# Reshaping a nanobody against a hydrogenase maturation protease

Target, a hydrogenase maturation protease from Bacilli (possibly a single domain): MKCQITETGYLQIPSEIAQRYFATGAVIAILDEHDLLIMPVNYVGAGGLILKYRNAKGDRSVLVSELLPDDVDYGPRTVEWDENALALRIPLYVK

Starting nanobody, numbered sequentially like the target: EVQLVESGGGLVQAGGSLRLSCVASGIDIRRHLMAWYRQPPGNERDWVATIFRVYRQYADSVKGRFTVSRDNAKNTLYLQMNSLEPEDTATYYCWDYRNDIWGQGTLVTVSS

Here is the predicted structure of the unmutated complex.
Amino acid sequence: MKCQITETGYLQIPSEIAQRYFATGAVIAILDEHDLLIMPVNYVGAGGLILKYRNAKGDRSVLVSELLPDDVDYGPRTVEWDENALALRIPLYVK
Amino acid sequence: EVQLVESGGGLVQAGGSLRLSCVASGIDIRRHLMAWYRQPPGNERDWVATIFRVYRQYADSVKGRFTVSRDNAKNTLYLQMNSLEPEDTATYYCWDYRNDIWGQGTLVTVSS
């Protein structure tokens, strides 16, 4: 599974990932060491963020710039669903 | 079975302090995202603070006054509330994200 980090600090989530894991569109975003975790929640007032639609296909995005360390490059990320955290895990430093 | 039990609520005058506890059983709180919420009388539950590993996040209304922490040996989550205001009057709940489990709540009343 792949996501994108834009140079403007957005995480772009393809429609197939968004439909599978983020149907409500409300998330908690948190930094776990060198990974960004995106956790679906049922309630926006939980201090969470709203995934915005990018197009009619259902691709989504969310501003995460405040969570990103200064040295994180933009570009594609290979992501996975972490069953222990119940979160989408986005590695920030690719190799 | 997973259980969360809050305690430490009570009546306090404005400007005072309280420390709330949430004792967890059936989970290891070191591995879980945990949060404090509050429900003011006649209102919906509002997020207060989140803790996950080394990260803490706070609602703007409590930043600088409230501190979330934990004692891993006691499997207990804390909320230190300083400079309390009447607007902080609410039932306070702890929440475990992974299991979507709430405690029964502890009432905090701040008098003017």
């Amino acid at each position: 599974m792949k996501c994108q980090i834009t140079e403007t600090g957005y995480l772009q989530i393809p429609s197939e990932i968004a439909q599978r894991y983020f149907a409500t569109g409300a998330v908690i975003a948190i930094l776990d060491e060198h990974d960004l975790l995106i956790m679906p929640v049922n309630y926006v007032g939980a201090g969470g963020l709203i995934l915005k639609y990018r197009n009619a296909k259902g691709d989504r995005s969310v501003l995460v710039s405040e969570l990103l360390p200064d040295d994180v490059d933009y570009g594609p990320r290979t992501v996975e669903w972490d069953e222990n955290a119940l979160a989408l895990r986005i590695p920030l430093y690719v190799k | 079975e997973v259980q969360l039990v809050e305690s430490g609520g009570g009546l306090v005058q404005a400007g005072g302090s309280l420390r709330l506890s949430c004792v967890a059983s059936g989970i290891d709180i070191r591995r879980h995202l945990m949060a404090w919420y509050r429900q003011p009388p006649g209102n919906e539950r509002d997020w207060v603070a989140t803790i996950f590993r080394v990260y803490r996040q706070y609602a703007d209304s409590v930043k600088g006054r409230f501190t979330v922490s934990r004692d891993n040996a006691k499997n207990t989550l804390y909320l230190q509330m300083n400079s309390l205001e009447p607007e902080d009057t609410a039932t306070y709940y702890c929440w475990d994200y992974r299991n979507d489990i709430w405690g029964q709540g502890t009432l905090v009343t701040v008098s003017s």

All structures here are computed, and each effect comes from comparing predicted interfaces, not from measurement.

## CDR3 and its CDR2 neighbours

Round 1 applies Y55F+Y97L to the template, the best design so far, and predicted affinity decreases. The binder's Tyr55, in CDR2, rests on target Ile30 and Leu31. Its Tyr97, in CDR3, lies against target Met39 and Leu86 and hydrogen-bonds to the backbone of Pro40 and Leu86. Both substitutions remove a hydroxyl, and the variant has no reliable binding pose, so the starting design remains the template.

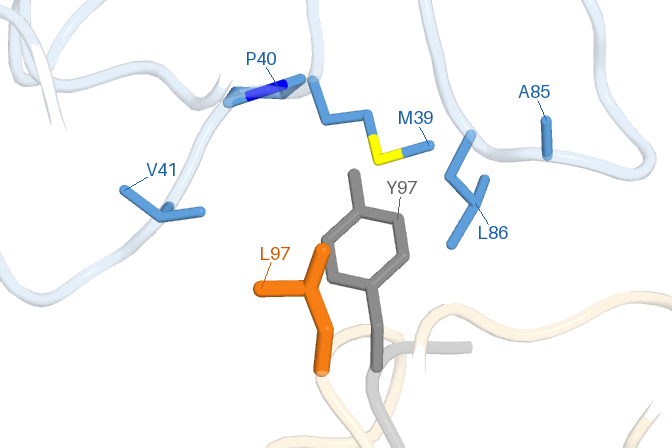
Y97L near target Met39, Pro40 and Leu86, with the old side chain gray, the new one orange and target residues blue. Here and below, any dashes link polar atoms that lie close in one sampled model; the discussion ignores those that don't recur across predictions.

In round 2, Q57L+Y97F is predicted to diminish binding. The binder's Gln57 only grazes target Ala29, Ile30 and Leu67. Phenylalanine keeps the ring at 97 without its hydroxyl, yet the complex cannot be modelled with confidence. Either substitution could be responsible, and neither is kept.

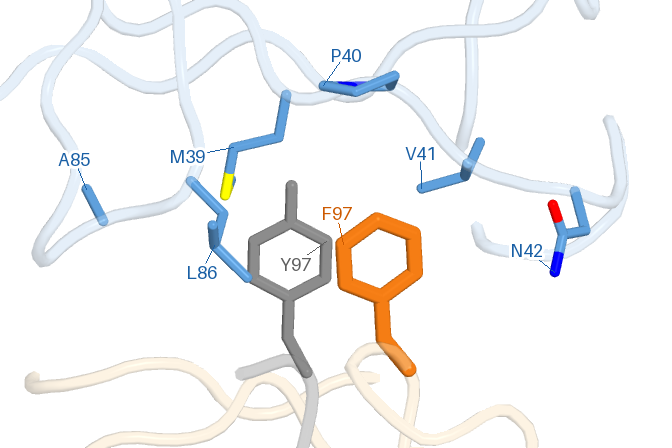
Y97F near target Met39, Pro40 and Leu86.

Round 3 tests Y97I alone, and predicted affinity decreases. No dependable pose emerges. Isoleucine is hydrophobic enough for target Met39 and Leu86, but probably lacks the reach and polar tip that let tyrosine both pack and hydrogen-bond.

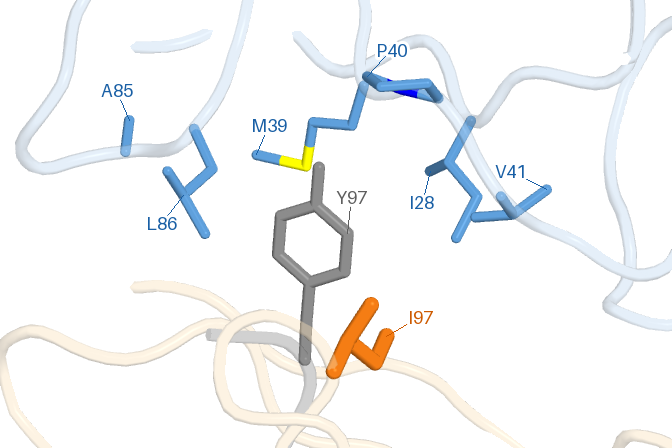
Y97I, laid onto the template's pose, near target Ile28, Met39 and Leu86.

Y55F+Y97W+R98H, in round 4, is predicted to diminish binding. The binder's Arg98 leans on target Leu86 and hydrogen-bonds to the backbone of Glu83 and Asn84. Histidine is shorter, and tryptophan is bulkier than the tyrosine it replaces, but the uncertain pose leaves the cause open.

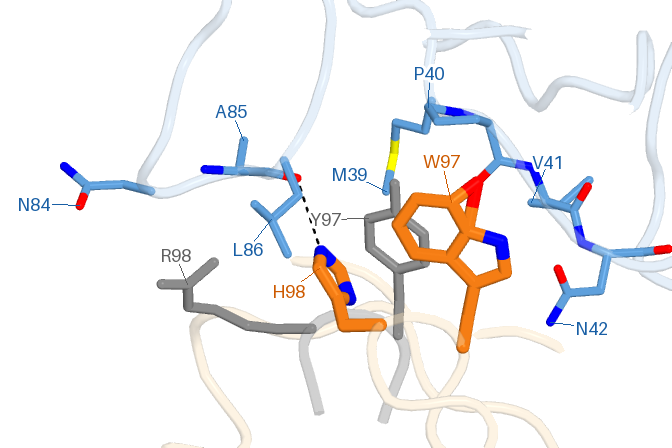
Y97W and R98H near target Met39, Asn84 and Leu86.

With Y55F+Y97V+R98H in round 5, predicted affinity decreases. Small, branched valine rescues the combination no better than large tryptophan did, and again the binder cannot be placed reliably.

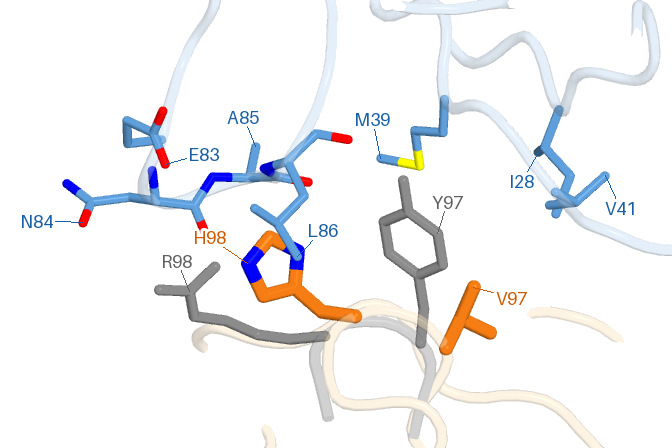
R98H and Y97V, laid onto the template's pose, near target Met39, Asn84 and Leu86.

Round 6 brings Y55V+Y97W, which is predicted to diminish binding. The binder's Arg98 is intact this time, but both tyrosines are gone, and no trustworthy pose shows which loss matters more.

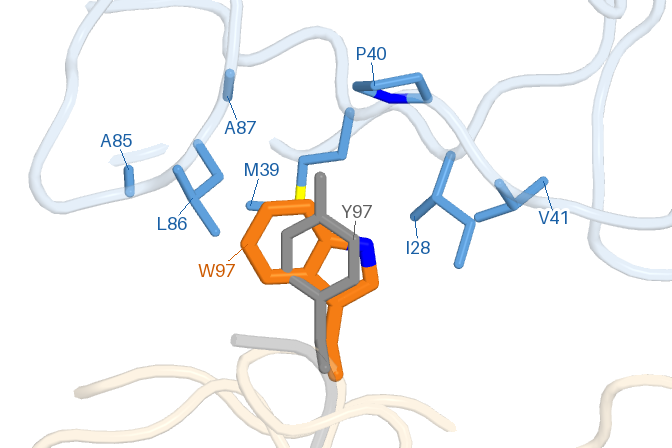
Y97W near target Met39, Pro40 and Leu86.

For Y97M, alone in round 7, predicted affinity decreases. Methionine is long and flexible but a poor hydrogen-bond partner, and it yields no convincing pose. As with isoleucine, hydrophobicity alone seems insufficient here.

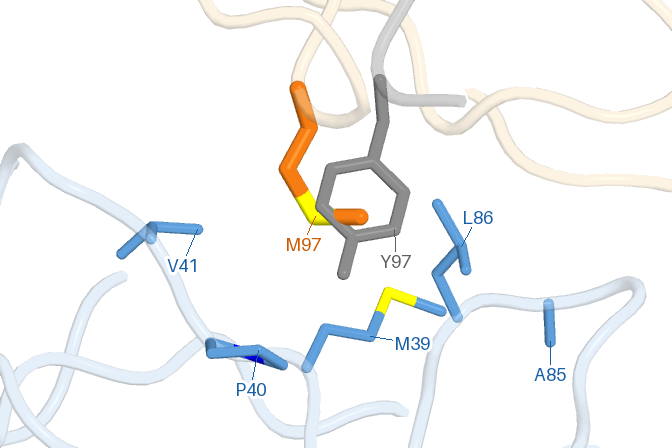
Y97M near target Met39, Pro40 and Leu86.

Round 8 combines R53S+Y97H+R98S, and predicted affinity decreases. The binder's Arg53 forms a salt bridge with target Asp32, which serine cannot do, and both CDR3 residues also get shorter. The pose is unresolved, and the template is still the starting design.

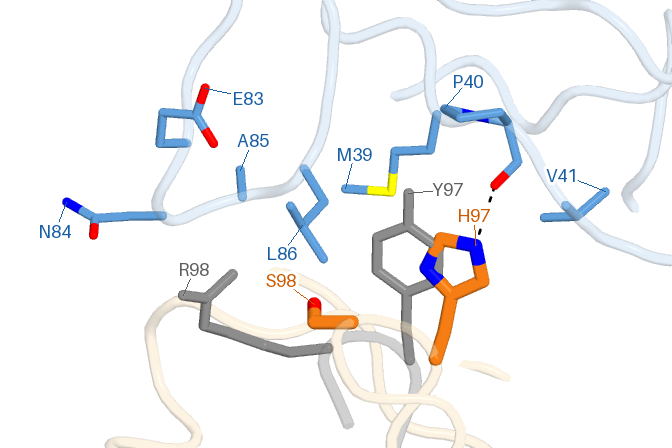
Y97H and R98S near target Met39, Asn84 and Leu86.

## The CDR2 loop

V54S, in round 9, is predicted to boost binding greatly. Neither valine nor serine makes lasting contact with the target, although the binder's Leu33 gains packing against target Ile30. The contacts hardly explain so large an effect; serine may favor a useful loop shape. This variant becomes the template.

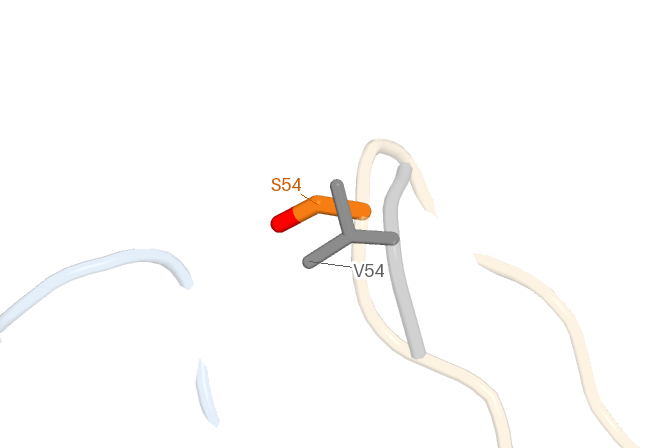
V54S, with no target residue close enough to be drawn.

In round 10, F52Y+Y55F+R98K is predicted to boost binding. The binder's Tyr52 keeps phenylalanine's contacts with target Ile30, Asp32 and Leu37, and its Phe55 adds target Leu67 to Ile30 and Leu31. Lys98, like the arginine before it, hydrogen-bonds to the target's Asn84 backbone and touches Leu86. The binder's Trp47 loses target Ala46.

No single substitution can be credited, but Phe55 is evidently tolerated with Tyr97 in place. All three enter the template.

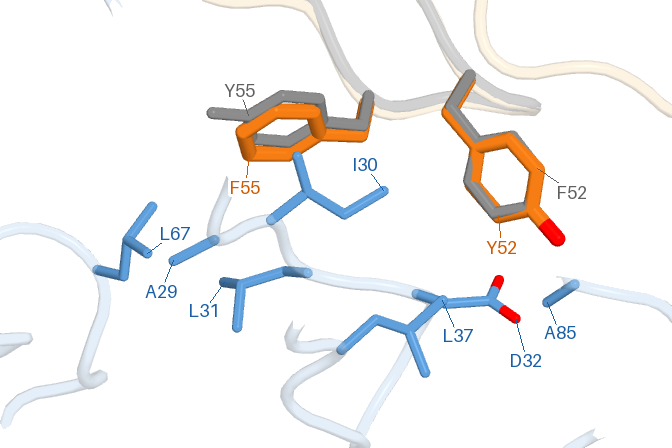
F52Y and Y55F near target Ile30, Asp32, Leu37 and Leu67.

Round 11 introduces M34L+F55G, and predicted affinity increases. Binder position 34 has no stable target contact before or after, while Gly55 only brushes target Ile30 and Leu31. The binder's Leu33 and Tyr52 also release target Ile30, and its Trp95 releases Ile28.

In exchange, the framework engages target Tyr43: binder Tyr37 and Arg45 both pack against it, and Tyr37 hydrogen-bonds to its backbone. Removing the ring may let the nanobody settle toward this loop, though Leu34 could contribute. Both substitutions are carried forward.

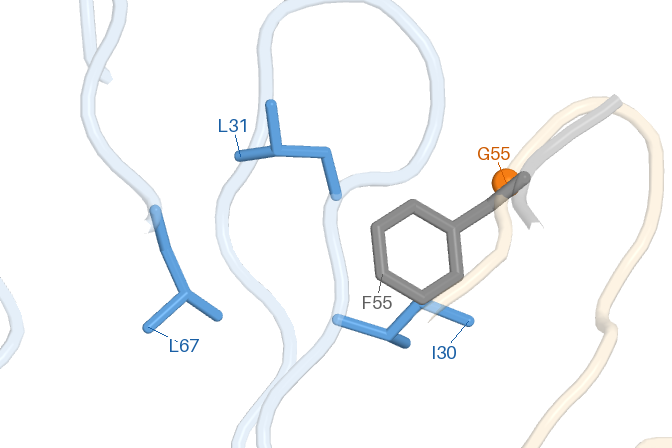
F55G near target Ile30, Leu31 and Leu67.

## CDR1 and CDR2 along the target's strands

With L33F+K98G in round 12, predicted affinity is essentially unchanged. The binder's Phe33 adds target Ile28 to leucine's contact with Met39. Its Lys98 now only skims target Asn84 and Leu86, so glycine presumably has little to lose. The template stays as it is.

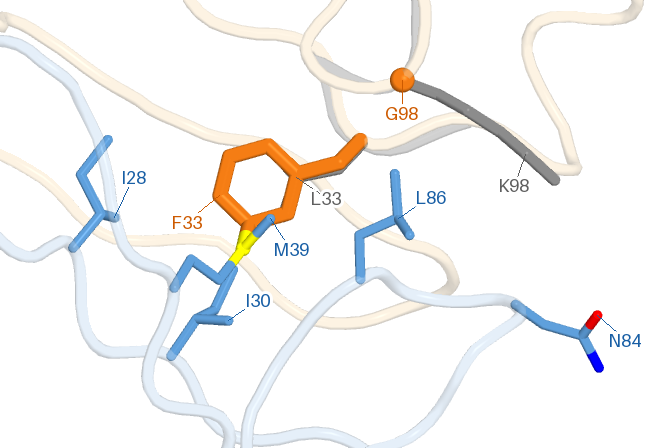
L33F and K98G near target Ile28, Met39, Asn84 and Leu86.

R53P+G55H+K98E, in round 13, is predicted to diminish binding sharply. The template's Arg53 forms salt bridges with both Asp32 and Glu33 of the target. Proline removes that charge and constrains the loop, histidine restores bulk at 55, and glutamate reverses the charge at 98. With no credible pose, their effects cannot be separated.

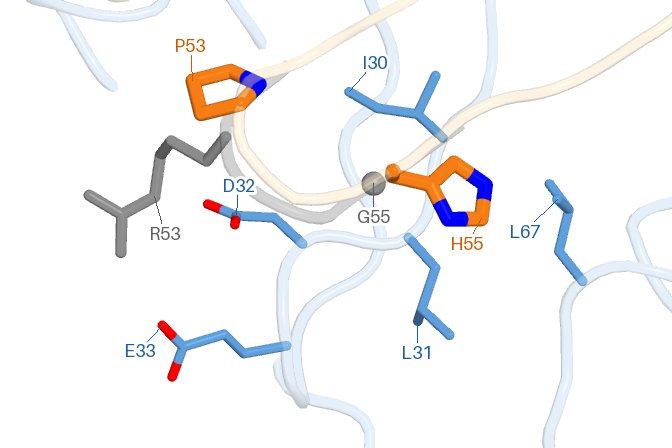
G55H and R53P near target Ile30, Asp32 and Glu33.

Round 14 tries L33V+G55V, and predicted affinity decreases steeply. Local contacts actually grow: binder Val33 adds target Ile30, Val55 meets Ile30, Leu31 and Asp32, and Gln57 hydrogen-bonds to the target's Ala29 and Leu31 backbone.

However, binder Tyr37 loses its hydrogen bond to target Tyr43, and binder Asp46 its packing on Gly45 and its bond to Ala46. The binder's Arg53 also approaches the like-charged target Arg89. These costs appear to outweigh the gains.

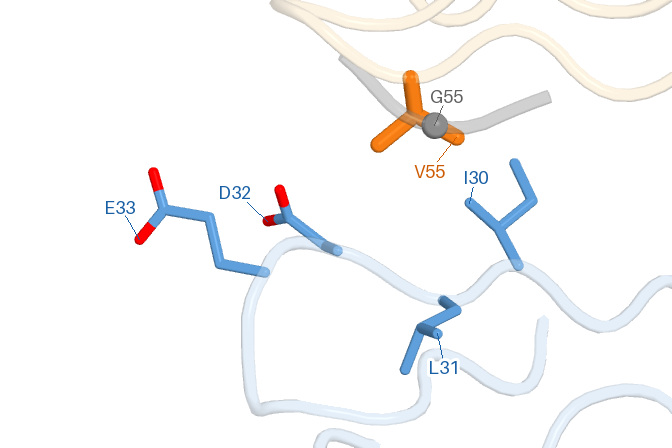
G55V near target Ile30, Leu31 and Asp32.

## Contacts across CDR2 and CDR3

In round 15, Q57K+Y97R is predicted to diminish binding substantially. Binder Lys57 keeps target Ile30 and bonds to the Ala29 backbone but loses Leu67. Arg97 keeps tyrosine's backbone hydrogen bonds and adds one to target Ala85, yet loses Met39. The pose shifts, bringing binder Tyr52 to target Asp82 and pulling the framework off target Tyr43. Hydrogen bonding at 97 thus may not suffice without the ring.

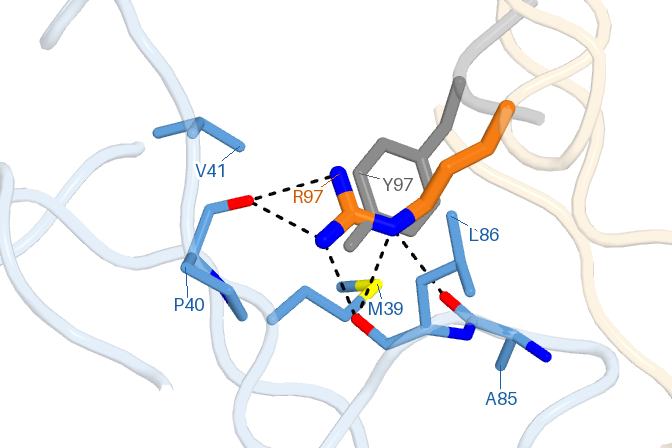
Y97R near target Met39, Pro40, Ala85 and Leu86.

Under L33G+Y52F+R56T, in round 16, predicted affinity decreases greatly and the pose becomes uncertain. Phenylalanine at 52 made similar contacts earlier, and the binder's Arg56 scarcely reaches target Ile30. Losing the Leu33 side chain from target Met39 is therefore a plausible, unproven cause.

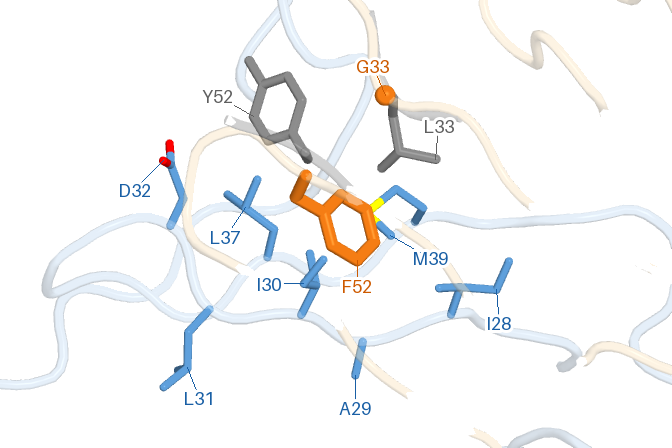
Y52F and L33G, laid onto the template's pose, near target Asp32, Leu37 and Met39.

Round 17 pairs R53S+Q57P, with a large decrease in predicted affinity. Binder Ser53 hydrogen-bonds to target Asp32 but gives up both salt bridges, while Pro57 keeps Ile30 and loses Leu67. Binder Tyr37, Asp46 and Thr50 also lose packing on target Tyr43, Gly45 and Ile30, respectively. Lost charge pairing and proline's rigidity could both contribute.

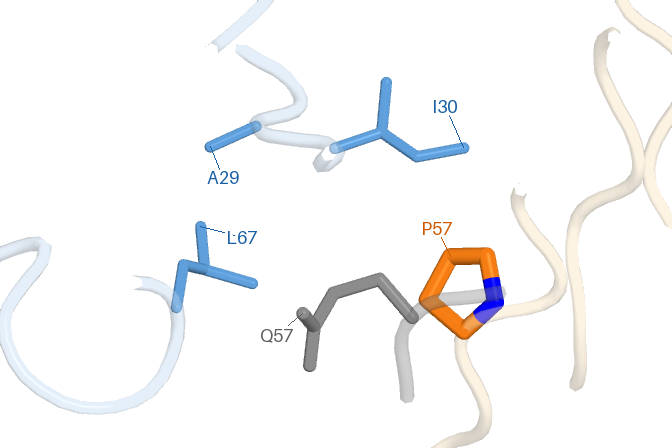
Q57P near target Ala29, Ile30 and Leu67.

W95M, alone in round 18, is predicted to diminish binding strongly. The binder's Trp95 sits against target Val41, whereas methionine holds no consistent contact. Binder Asp46 also loses target Ala46, and Tyr97 its hydrogen bond to target Pro40. The broad, rigid indole probably braces the surrounding interface.

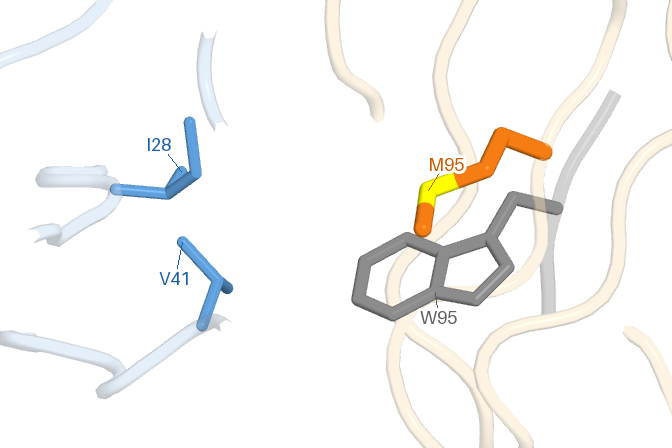
W95M near target Ile28 and Val41.

In round 19, G55Y+R56K+K98R is predicted to diminish binding. Binder Tyr55 covers target Ile30, Leu31 and Leu67, Lys56 makes no lasting contact, and Arg98 regains the target's Asn84 backbone and Leu86. The pose shifts and reverses the exchange of round 11: contacts with target Ile28 and Ile30 return, and those with Tyr43 disappear. This supports the inference that bulk at 55 competes with framework contact.

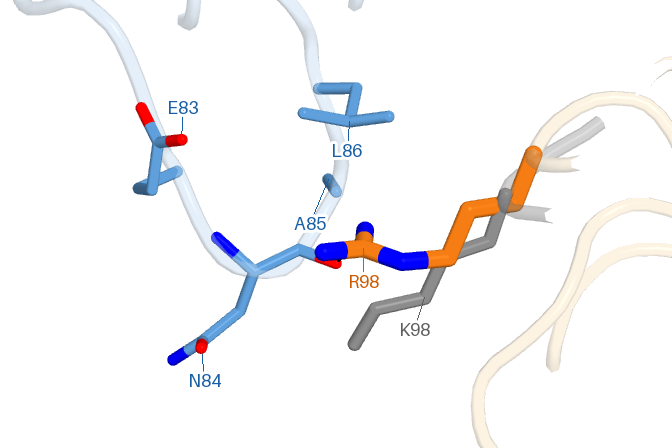
K98R near target Glu83, Asn84 and Leu86.

## What the predictions favor

The best design is the template from round 11, M34L+F52Y+V54S+Y55G+R98K relative to the start. It has a confidently modelled interface and much higher predicted affinity.

Final nanobody: EVQLVESGGGLVQAGGSLRLSCVASGIDIRRHLLAWYRQPPGNERDWVATIYRSGRQYADSVKGRFTVSRDNAKNTLYLQMNSLEPEDTATYYCWDYKNDIWGQGTLVTVSS

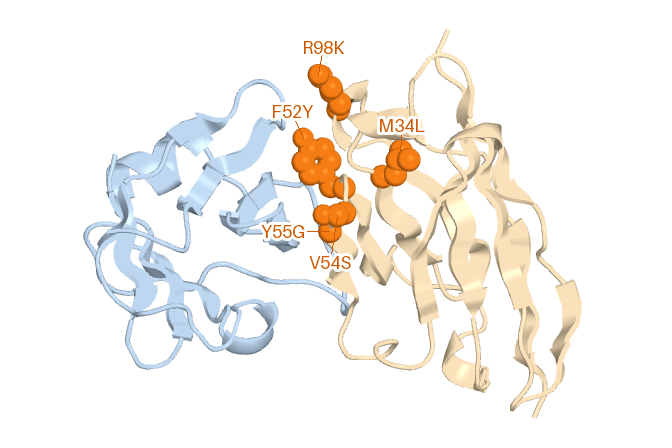
The final complex, with the target pale blue, the binder pale orange and the side chains that differ from the start as orange spheres.

The predictions favor a binder with Tyr97, which combines packing on target Met39 and Leu86 with backbone hydrogen bonds, and Trp95 against target Val41. They also support a hydrophobic side chain at binder position 33 for Met39, an aromatic at 52 for Asp32 and Leu37, Arg53 for acidic Asp32 and Glu33, and Gln57 for Ile30 and Leu67, although these were only changed in combinations.

Within CDR2, serine is preferred to valine at 54, and glycine at 55 accompanies the best fit. In that fit, binder framework residues Tyr37 and Glu44 through Trp47 hold the target loop from Tyr43 to Gly48. Binder position 98 appears more forgiving.

The predictions argue against replacing the binder's Tyr97 or Trp95, removing the charge at 53, or gaining CDR2 contacts at the expense of the framework's hold on that target loop.